A tryptophan on a helix, with an arginine as its immediate neighbor, marks this site on a DUF2750 domain-containing protein from Pseudomonadota. The binder is a nanobody, numbered sequentially along its chain. Every structure and binding outcome here comes from prediction, with nothing measured.

Target sequence, possibly a single domain of the protein: MSNSLSPKEINDVLALDADDRYDYLVAQVVQQKKIWSLHSERGWVMVSTDQEECLPIWPDEAFATPWITEDWSDCKPVAIKLEDWIKRWLPGMQGDGIAIAVFPGNGEDGMVVDPEELRASLVEAMTAG

Starting nanobody: QVQLVESGGGLVQAGGSLRLSCAVSGRTDDVVNVGWFRQAPGKEREFVAGIVVIVDLTYVADSAKGRFTISRDNAKNSVYLQMDSLKPEDTALYYCAASTKPIWKDQRRPSNFQYWGQGTQVTVSS

Predicted structure:
């Protein structure tokens, strides 16, 4: 099936504020069964906030790819299955104290949440119906 | 319940090549990362190269860049370290290690790997 977003769709989504991008990500991830991040030969890309190191995540490759510039030009977008995120990755990140930057875009940081908050949102969305 | 068995070590002259193998068995579906580490006498164990198996992405130590390549054979549940242009400084006991937990930062740190092989000796003569 087509996973391509049109330029208009991309722009409309990027115009959302951080709260609405969070909701968009949860809805898209439940449908697409994948969450995207960035990886290089140095490891997973981490971004710093004032308080903590965060893993950035995106709902689609199209939103992660524009970040592959300048300092991150050697990165690759990588998808992890939703099942693996729920069962292993989010609980592991919670235990390691890794925060999540949800859907950075338009030069803005995404909402920063702990992994259990994201896991709960995803599980709730998976059972809503 | 992951077991790792290294093989392929030996004696080689400087400039030569060796290929190390790590046979992974047990609950192989649980493995997220496999790494190669080495330890020379009197030194701490150091990272050489690693692979995030579920997405087949590799990362390497600066000392190994351009000389060592990590790869995986899914059908054989094996991870390989191809070592080219070997130097006497590469002499060490080489360990294969696995993690069954995702590693988001410090992917090169030995404490993030839960399962270890017994090691295979690589000796590079001048």
């Amino acid at each position: 099936m087509s996973n391509s977003l049109s330029p208009k769709e991309i722009n409309d989504v990027l115009a959302l504020d951080a709260d609405d991008r969070y909701d968009y990500l949860v809805a898209q991830v439940v449908q697409q069964k994948k969450i995207w991040s960035l990886h290089s030969e140095r490891g997973w890309v981490m971004v710093s906030t004032d308080q903590e190191e965060c893993l950035p995540i995106w709902p689609d490759e199209a939103f992660a790819t524009p970040w592959i510039t300048e300092d991150w030009s050697d990165c690759k977008p990588v998808a992890i299955k939703l099942e693996d995120w729920i069962k292993r990755w989010l609980p592991g990140m919670q235990g390691d104290g890794i925060a999540i930057a949800v859907f950075p875009g338009n030069g803005e940081d995404g909402m920063v949440v702990d992994p259990e908050e994201l896991r709960a949102s995803l599980v709730e969305a998976m059972t809503a119906g | 319940q992951v077991q790792l068995v290294e093989s392929g070590g030996g004696l080689v002259q400087a400039g030569g090549s060796l290929r190390l193998s790590c046979a992974v068995s047990g609950r192989t579906d649980d493995v997220v990362n496999v790494g190669w580490f080495r330890q020379a006498p009197g030194k701490e164990r150091e990272f050489v190269a690693g692979i995030v198996v579920i997405v087949d992405l590799t990362y390497v130590a600066d000392s190994a860049k351009g000389r060592f390549t990590i790869s995986r054979d899914n059908a054989k549940n094996s991870v390989y370290l191809q070592m080219d242009s070997l130097k006497p400084e590469d002499t060490a006991l080489y360990y294969c290690a696995a993690s069954t937990k995702p590693i988001w930062k410090d992917q090169r740190r030995p404490s993030n790997f839960q399962y270890w092989g017994q090691g295979t000796q690589v000796t590079v003569s001048s």

That tryptophan is Trp89, and the arginine is Arg88. The nanobody's CDR2 spans from Trp89 to target strand residues His39 and Val78. In CDR3, Pro102 rests against Arg88 and Trp89, while Trp104 lies among target residues including Trp44, Trp89 and Met93. Each design modifies the working design, the best so far, and is compared with it.

L57R, in CDR2, is computed to be strongly unfavorable. Leu57 lies against the target's His39 and Val78, whereas with arginine the complex cannot be placed reliably. A long, charged side chain probably suits this nonpolar contact poorly, and leucine stays.

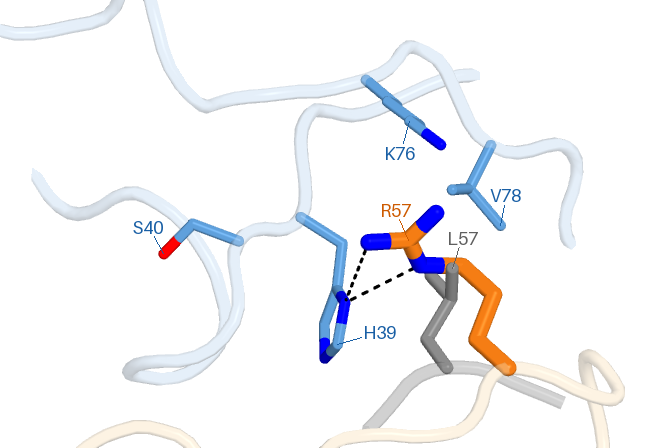
L57R near target His39 and Val78, with the old side chain gray, the new one orange and target residues blue. Dashes in these pictures mark polar contacts in a single prediction; the text follows the consensus of the predictions, so the two can differ.

T100N, in CDR3, comes out behind in the prediction and is dropped. Thr100 makes a backbone hydrogen bond with target Arg88, which Asn100 only grazes. Binder Pro102 also leaves Arg88, and Val32 leaves Trp89. A new salt bridge from binder Asp30 to Arg88 apparently does not make up for the looser fit on the helix.

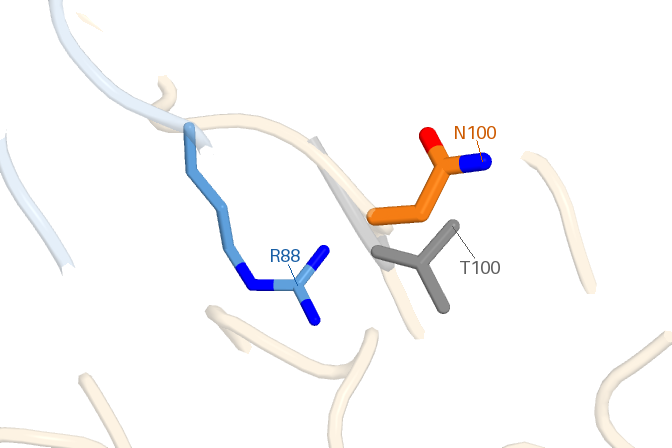
T100N beside target Arg88.

The CDR2 pair V52Q/I54V is computed to be favorable and becomes the working design. Val52 simply rests on target His39, while Gln52 hydrogen-bonds to it. Ile54 contacts Trp89, and the smaller Val54 meets Asp84 and Arg88 as well. Binder Val55 gains Trp89, and Trp104 forms a backbone hydrogen bond with Trp44, although Thr100 loses its bond to Arg88. Since the mutations arrive together, this comparison credits neither alone.

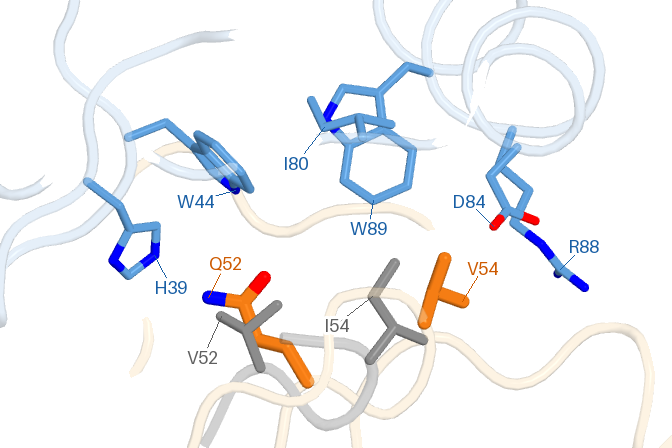
V52Q/I54V with target His39, Trp44, Asp84, Arg88 and Trp89.

With V54N, the prediction puts the design behind, so valine remains. Asn54 hydrogen-bonds to target Asp84 but gives up valine's contacts with Arg88 and Trp89, and neighboring Val55 loses Trp89 too. A polar bond must compete with water, and here it seems worth less than the nonpolar packing it replaces.

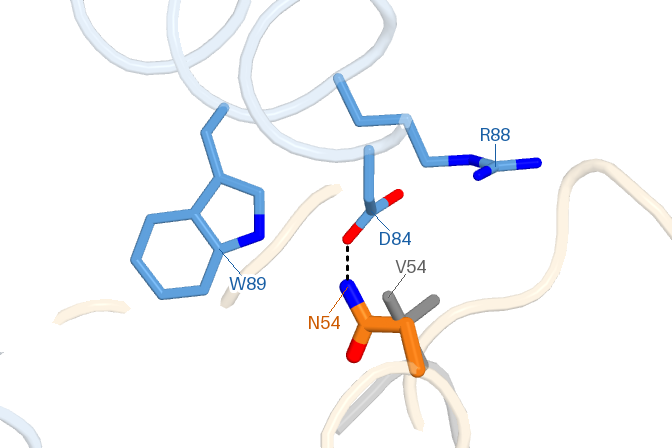
V54N among target Asp84, Arg88 and Trp89.

L57Y falls far behind in the prediction and is discarded. Leucine's fit against target His39 and Val78 gives way to a complex with no dependable arrangement. Tyrosine and arginine differ chemically, but both are longer than leucine and have polar ends, suggesting that this spot accepts only compact, nonpolar groups.

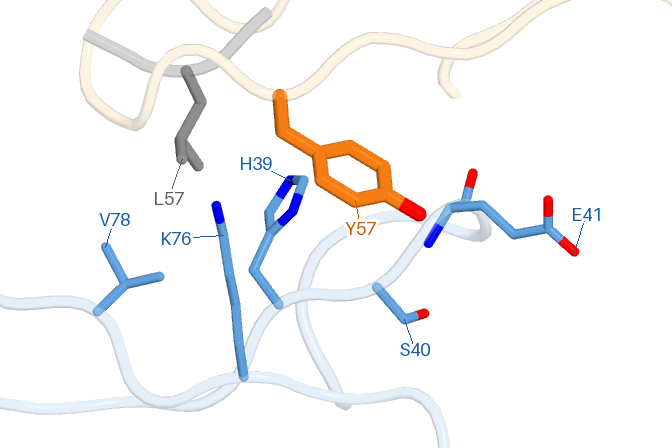
L57Y near target His39, Glu41 and Val78.

L57I comes out ahead in the prediction and joins the working design. Isoleucine touches the same target residues as leucine, His39 and Val78, so the contacts do not explain the gain. Its branch lies closer to the backbone, which may give a better fit without changing size or polarity.

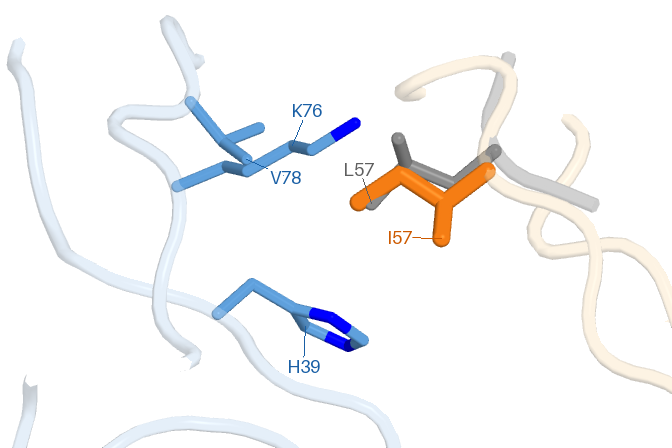
L57I alongside target His39 and Val78.

In CDR3, P102E is computed to be highly unfavorable and is not kept. Proline contacts both Arg88 and Trp89 of the target, but glutamate retains only Trp89 and forms no salt bridge with the arginine. Binder Val54 and Val55 also lose Trp89. A carboxylate, costly to strip of water, probably disturbs the nonpolar cluster around that ring.

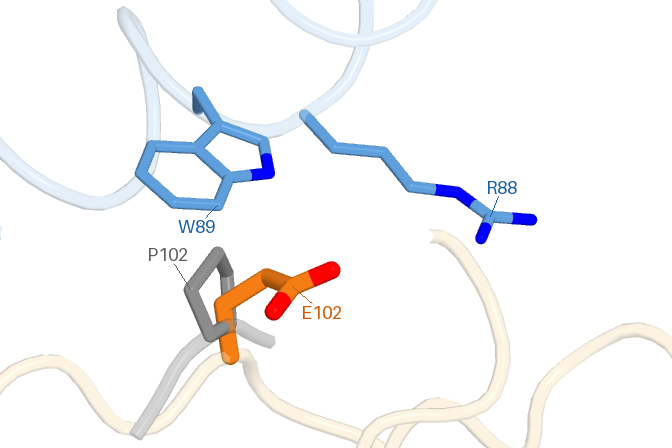
P102E beside target Arg88 and Trp89.

The prediction places P102L ahead, and the working design takes it up. Leucine preserves proline's contacts with target Arg88 and Trp89, while binder Trp104 gains packing against Trp44. Binder Val32 loses Arg88, and Val55 loses Trp44. Leucine may cover the tryptophan and the arginine's hydrocarbon stem better, since an arginine offers nonpolar surface as well as charge.

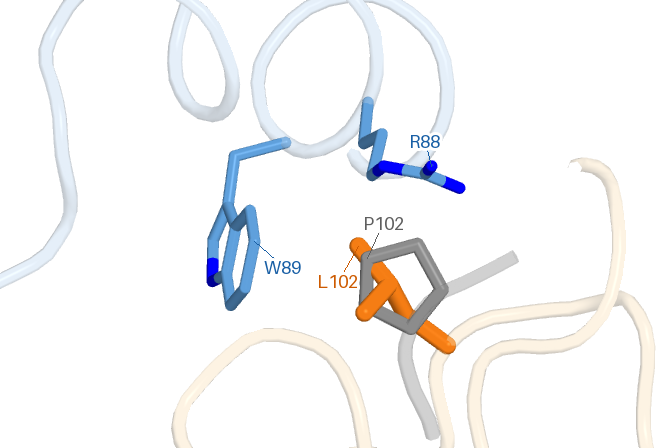
P102L next to target Arg88 and Trp89.

L102F/I103F is computed to be very unfavorable, leaving the working design unchanged. Before these CDR3 mutations, Leu102 sits against target Arg88 and Trp89, and Ile103 only brushes Trp44. Afterward, no trustworthy binding arrangement emerges. Adjacent aromatic rings may crowd the loop, but the pair cannot show which is responsible.

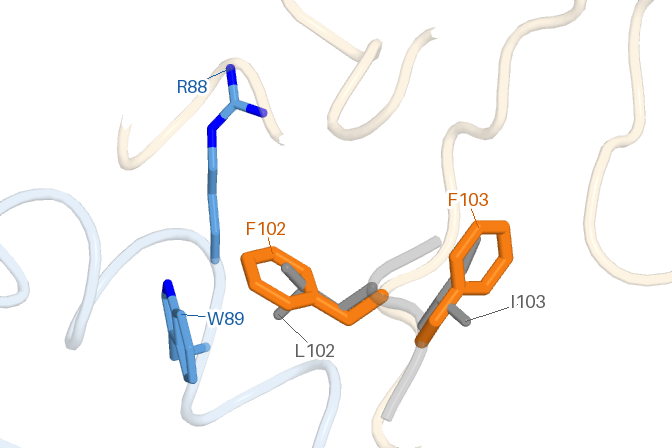
L102F/I103F with target Arg88 and Trp89.

Q107D, also in CDR3, comes out far behind in the prediction and is set aside. By now Gln107 only skims the target around His39 to Gly43, and aspartate likewise makes slight contact with His39 and Glu41. Binder Gln52 loses its packing on His39. Repulsion between the new carboxylate and Glu41 is a plausible cause, as charges interact even without close contact.

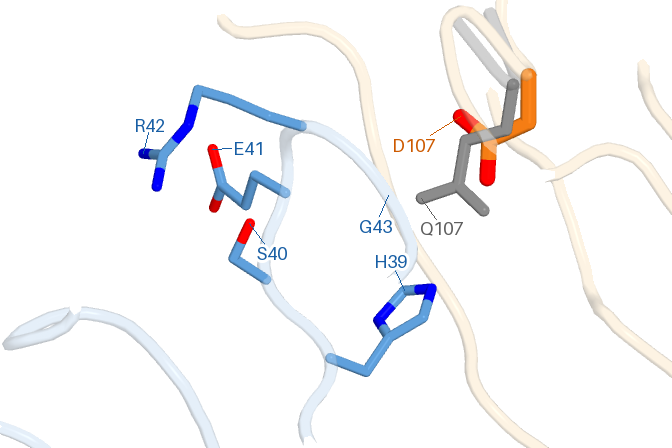
Q107D near target His39, Glu41, Arg42 and Gly43.

Back in CDR2, V55I is computed to be unfavorable, and Val55 stays. Valine touches target Val78 and Trp89, whereas isoleucine keeps Val78 but trades Trp89 for Trp44. Binder Gln52 loses both its hydrogen bond and its packing with His39, and Gln107 bonds to the histidine instead. The extra carbon seems enough to shift the loop.

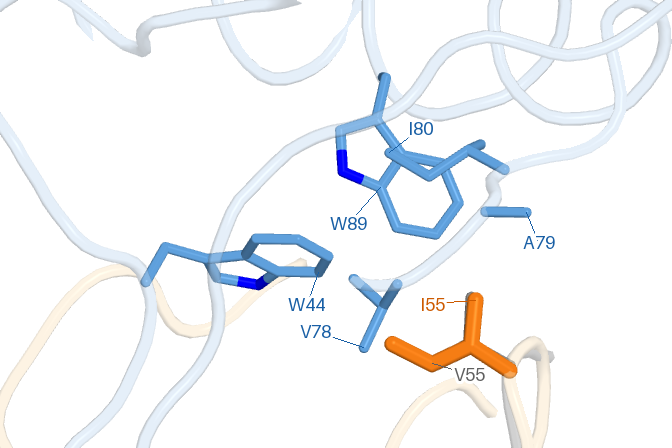
V55I among target Trp44, Val78, Ile80 and Trp89.

R108H, in CDR3, comes out about level in the prediction and is not adopted. Arg108 forms a salt bridge with target Glu41, which histidine scarcely reaches. Meanwhile, binder Tyr59 gains a hydrogen bond and packing with His39 as Gln52 loses its packing there. Either the salt bridge contributes little or these rearrangements offset its loss.

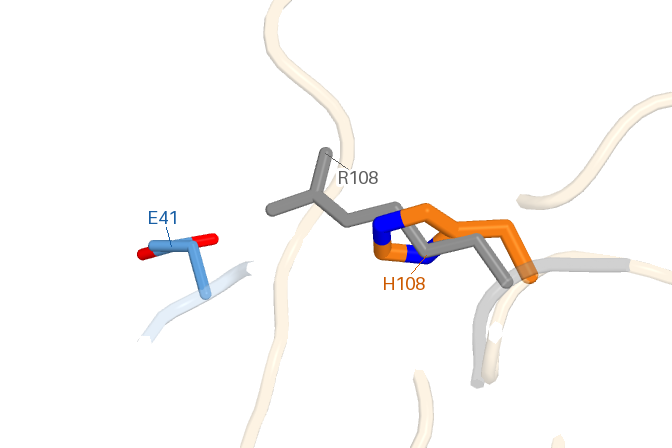
R108H beside target Glu41.

V54L is computed to be roughly neutral, so the working design keeps valine. Leucine holds target Asp84 and Arg88 but lets go of Trp89, while binder Val55 gains Trp44. Because asparagine also loses Trp89 and fares worse, staying nonpolar may matter more at position 54 than touching that ring directly.

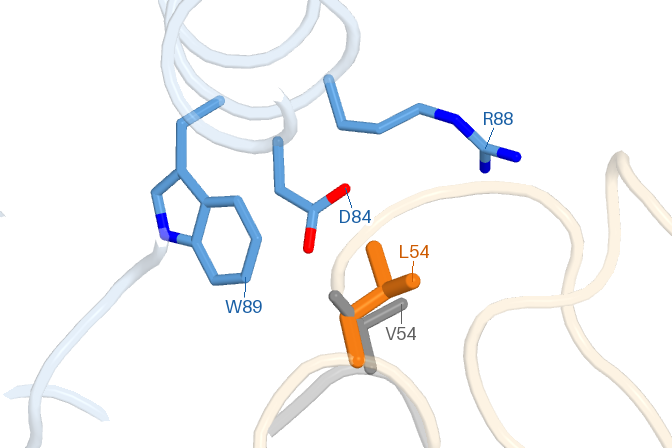
V54L with target Asp84, Arg88 and Trp89.

L102F alone lands far behind in the prediction and is rejected. Phenylalanine still contacts target Arg88 and Trp89, but binder Val55 loses Trp89, and Trp104 loses Met46 and Gly92. The ring appears to displace its neighbors, despite new backbone hydrogen bonds from CDR1 to Arg88. This mutation could account for the poor showing of L102F/I103F, though it does not clear Phe103.

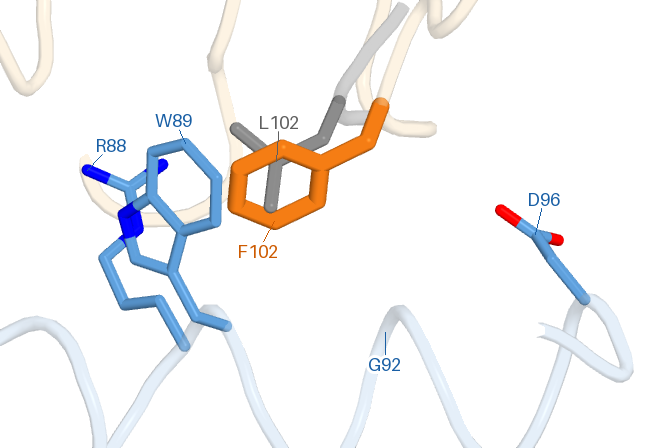
L102F near target Arg88, Trp89, Gly92 and Asp96.

V54I, which restores the starting residue, is computed to make little difference, and valine is retained. Both side chains contact target Asp84, Arg88 and Trp89. This suggests that the earlier gain from V52Q/I54V owes more to Gln52, although the surrounding sequence has since changed.

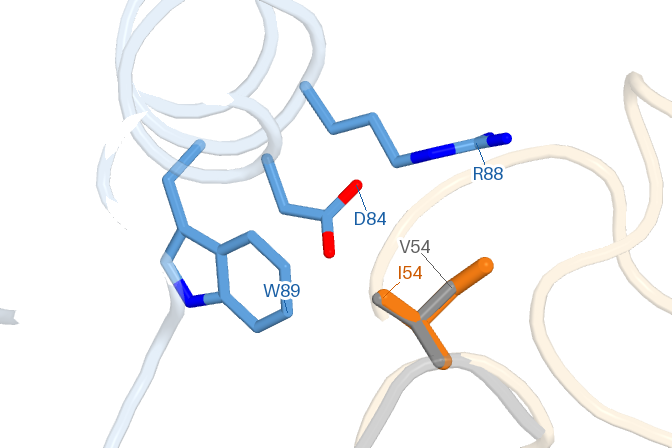
V54I against target Asp84, Arg88 and Trp89.

For I103L, the computed outcome is strongly unfavorable, and Ile103 remains. Either residue makes only glancing contact with target Trp44, and although binder Gln52 loses packing on His39, the contacts do not explain so large a drop. Isoleucine's branching may help shape CDR3 between Leu102 and Trp104.

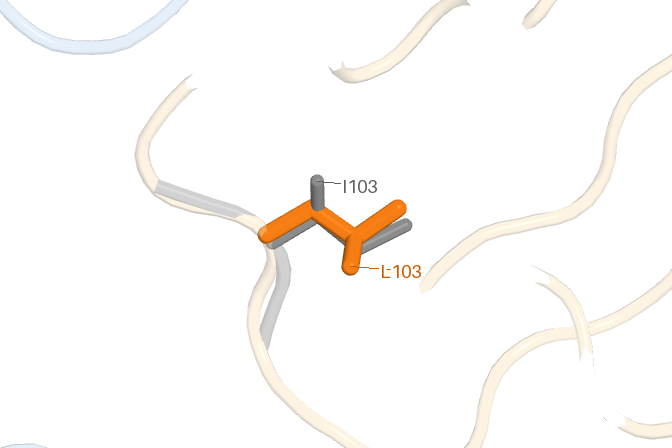
I103L, with no target residue close enough to be drawn.

D29V, in CDR1, comes out behind in the prediction and is not carried forward. The backbone hydrogen bond to target Arg88 survives, as it needs no particular side chain. Farther away, binder Gln52 loses its hydrogen bond and packing with His39. The cause may be this indirect shift or the removal of a negative charge in the vicinity of Arg88.

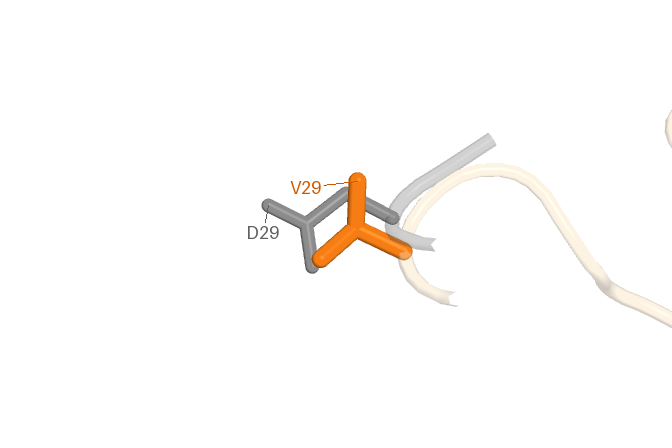
D29V, shown without target residues because none lies near enough.

The CDR3 pair K101S/R108K is computed to be unfavorable, so the working design stands. Neither lysine nor serine at 101 contacts the target consistently, and Lys108 preserves arginine's salt bridge to Glu41. However, binder Leu102 loses Arg88, and Trp104 loses Gly92. The loop may be seated less well, but neither mutation can be singled out.

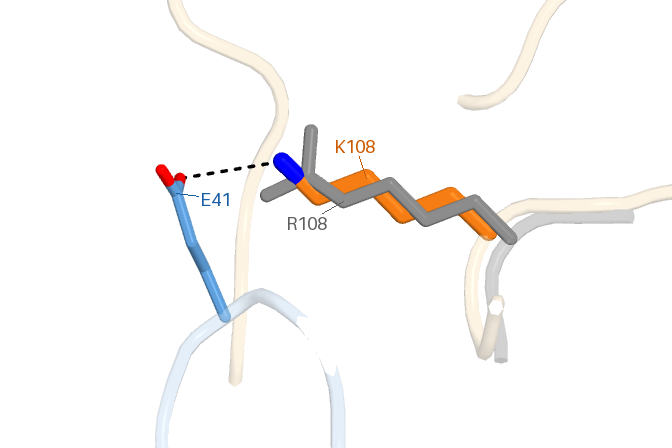
R108K beside target Glu41.

The best design overall carries V52Q/I54V/L57I/P102L. It comes out far ahead of the starting nanobody in the prediction, with a confidently modelled interface.

Final nanobody: QVQLVESGGGLVQAGGSLRLSCAVSGRTDDVVNVGWFRQAPGKEREFVAGIQVVVDITYVADSAKGRFTISRDNAKNSVYLQMDSLKPEDTALYYCAASTKLIWKDQRRPSNFQYWGQGTQVTVSS

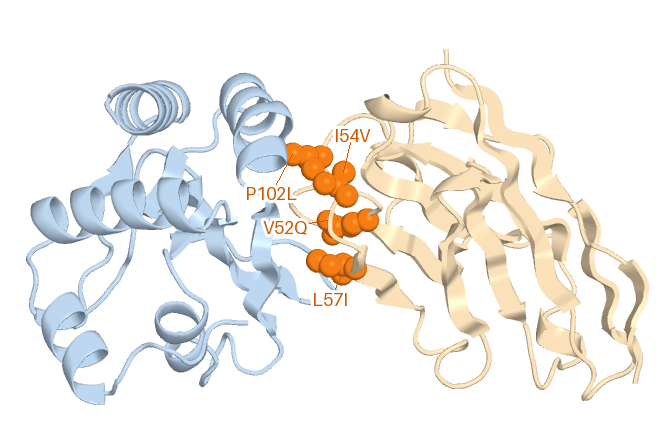
The whole final complex, with the target pale blue, the binder pale orange and side chains that differ from the start as orange spheres.

Against this target, the predictions favor closely fitted aliphatic side chains on the helix and the neighboring strands. Binder position 102 does best with leucine against Arg88 and Trp89. Position 54 accepts valine, isoleucine or leucine, while 55 prefers valine to isoleucine between Val78 and Trp89. Position 57 favors isoleucine against His39 and Val78, and Gln52 supplies hydrogen bonds to His39 and Trp44.

Binder Trp104 makes the broadest modelled contact, reaching target Trp44, Met46, Trp89, Gly92, Met93, Asp96 and Ile98, though it is never varied. Binder Lys65 and Arg108 form salt bridges with Glu41, and Lys105 with Glu53, but Arg108 appears replaceable by histidine.

The predictions argue against arginine or tyrosine at 57, glutamate or phenylalanine at 102, asparagine at 54 and aspartate at 107 near Glu41. They also favor keeping Asp29, Thr100 and Ile103, whose value may lie partly in holding the loops so that their neighbors fit the target.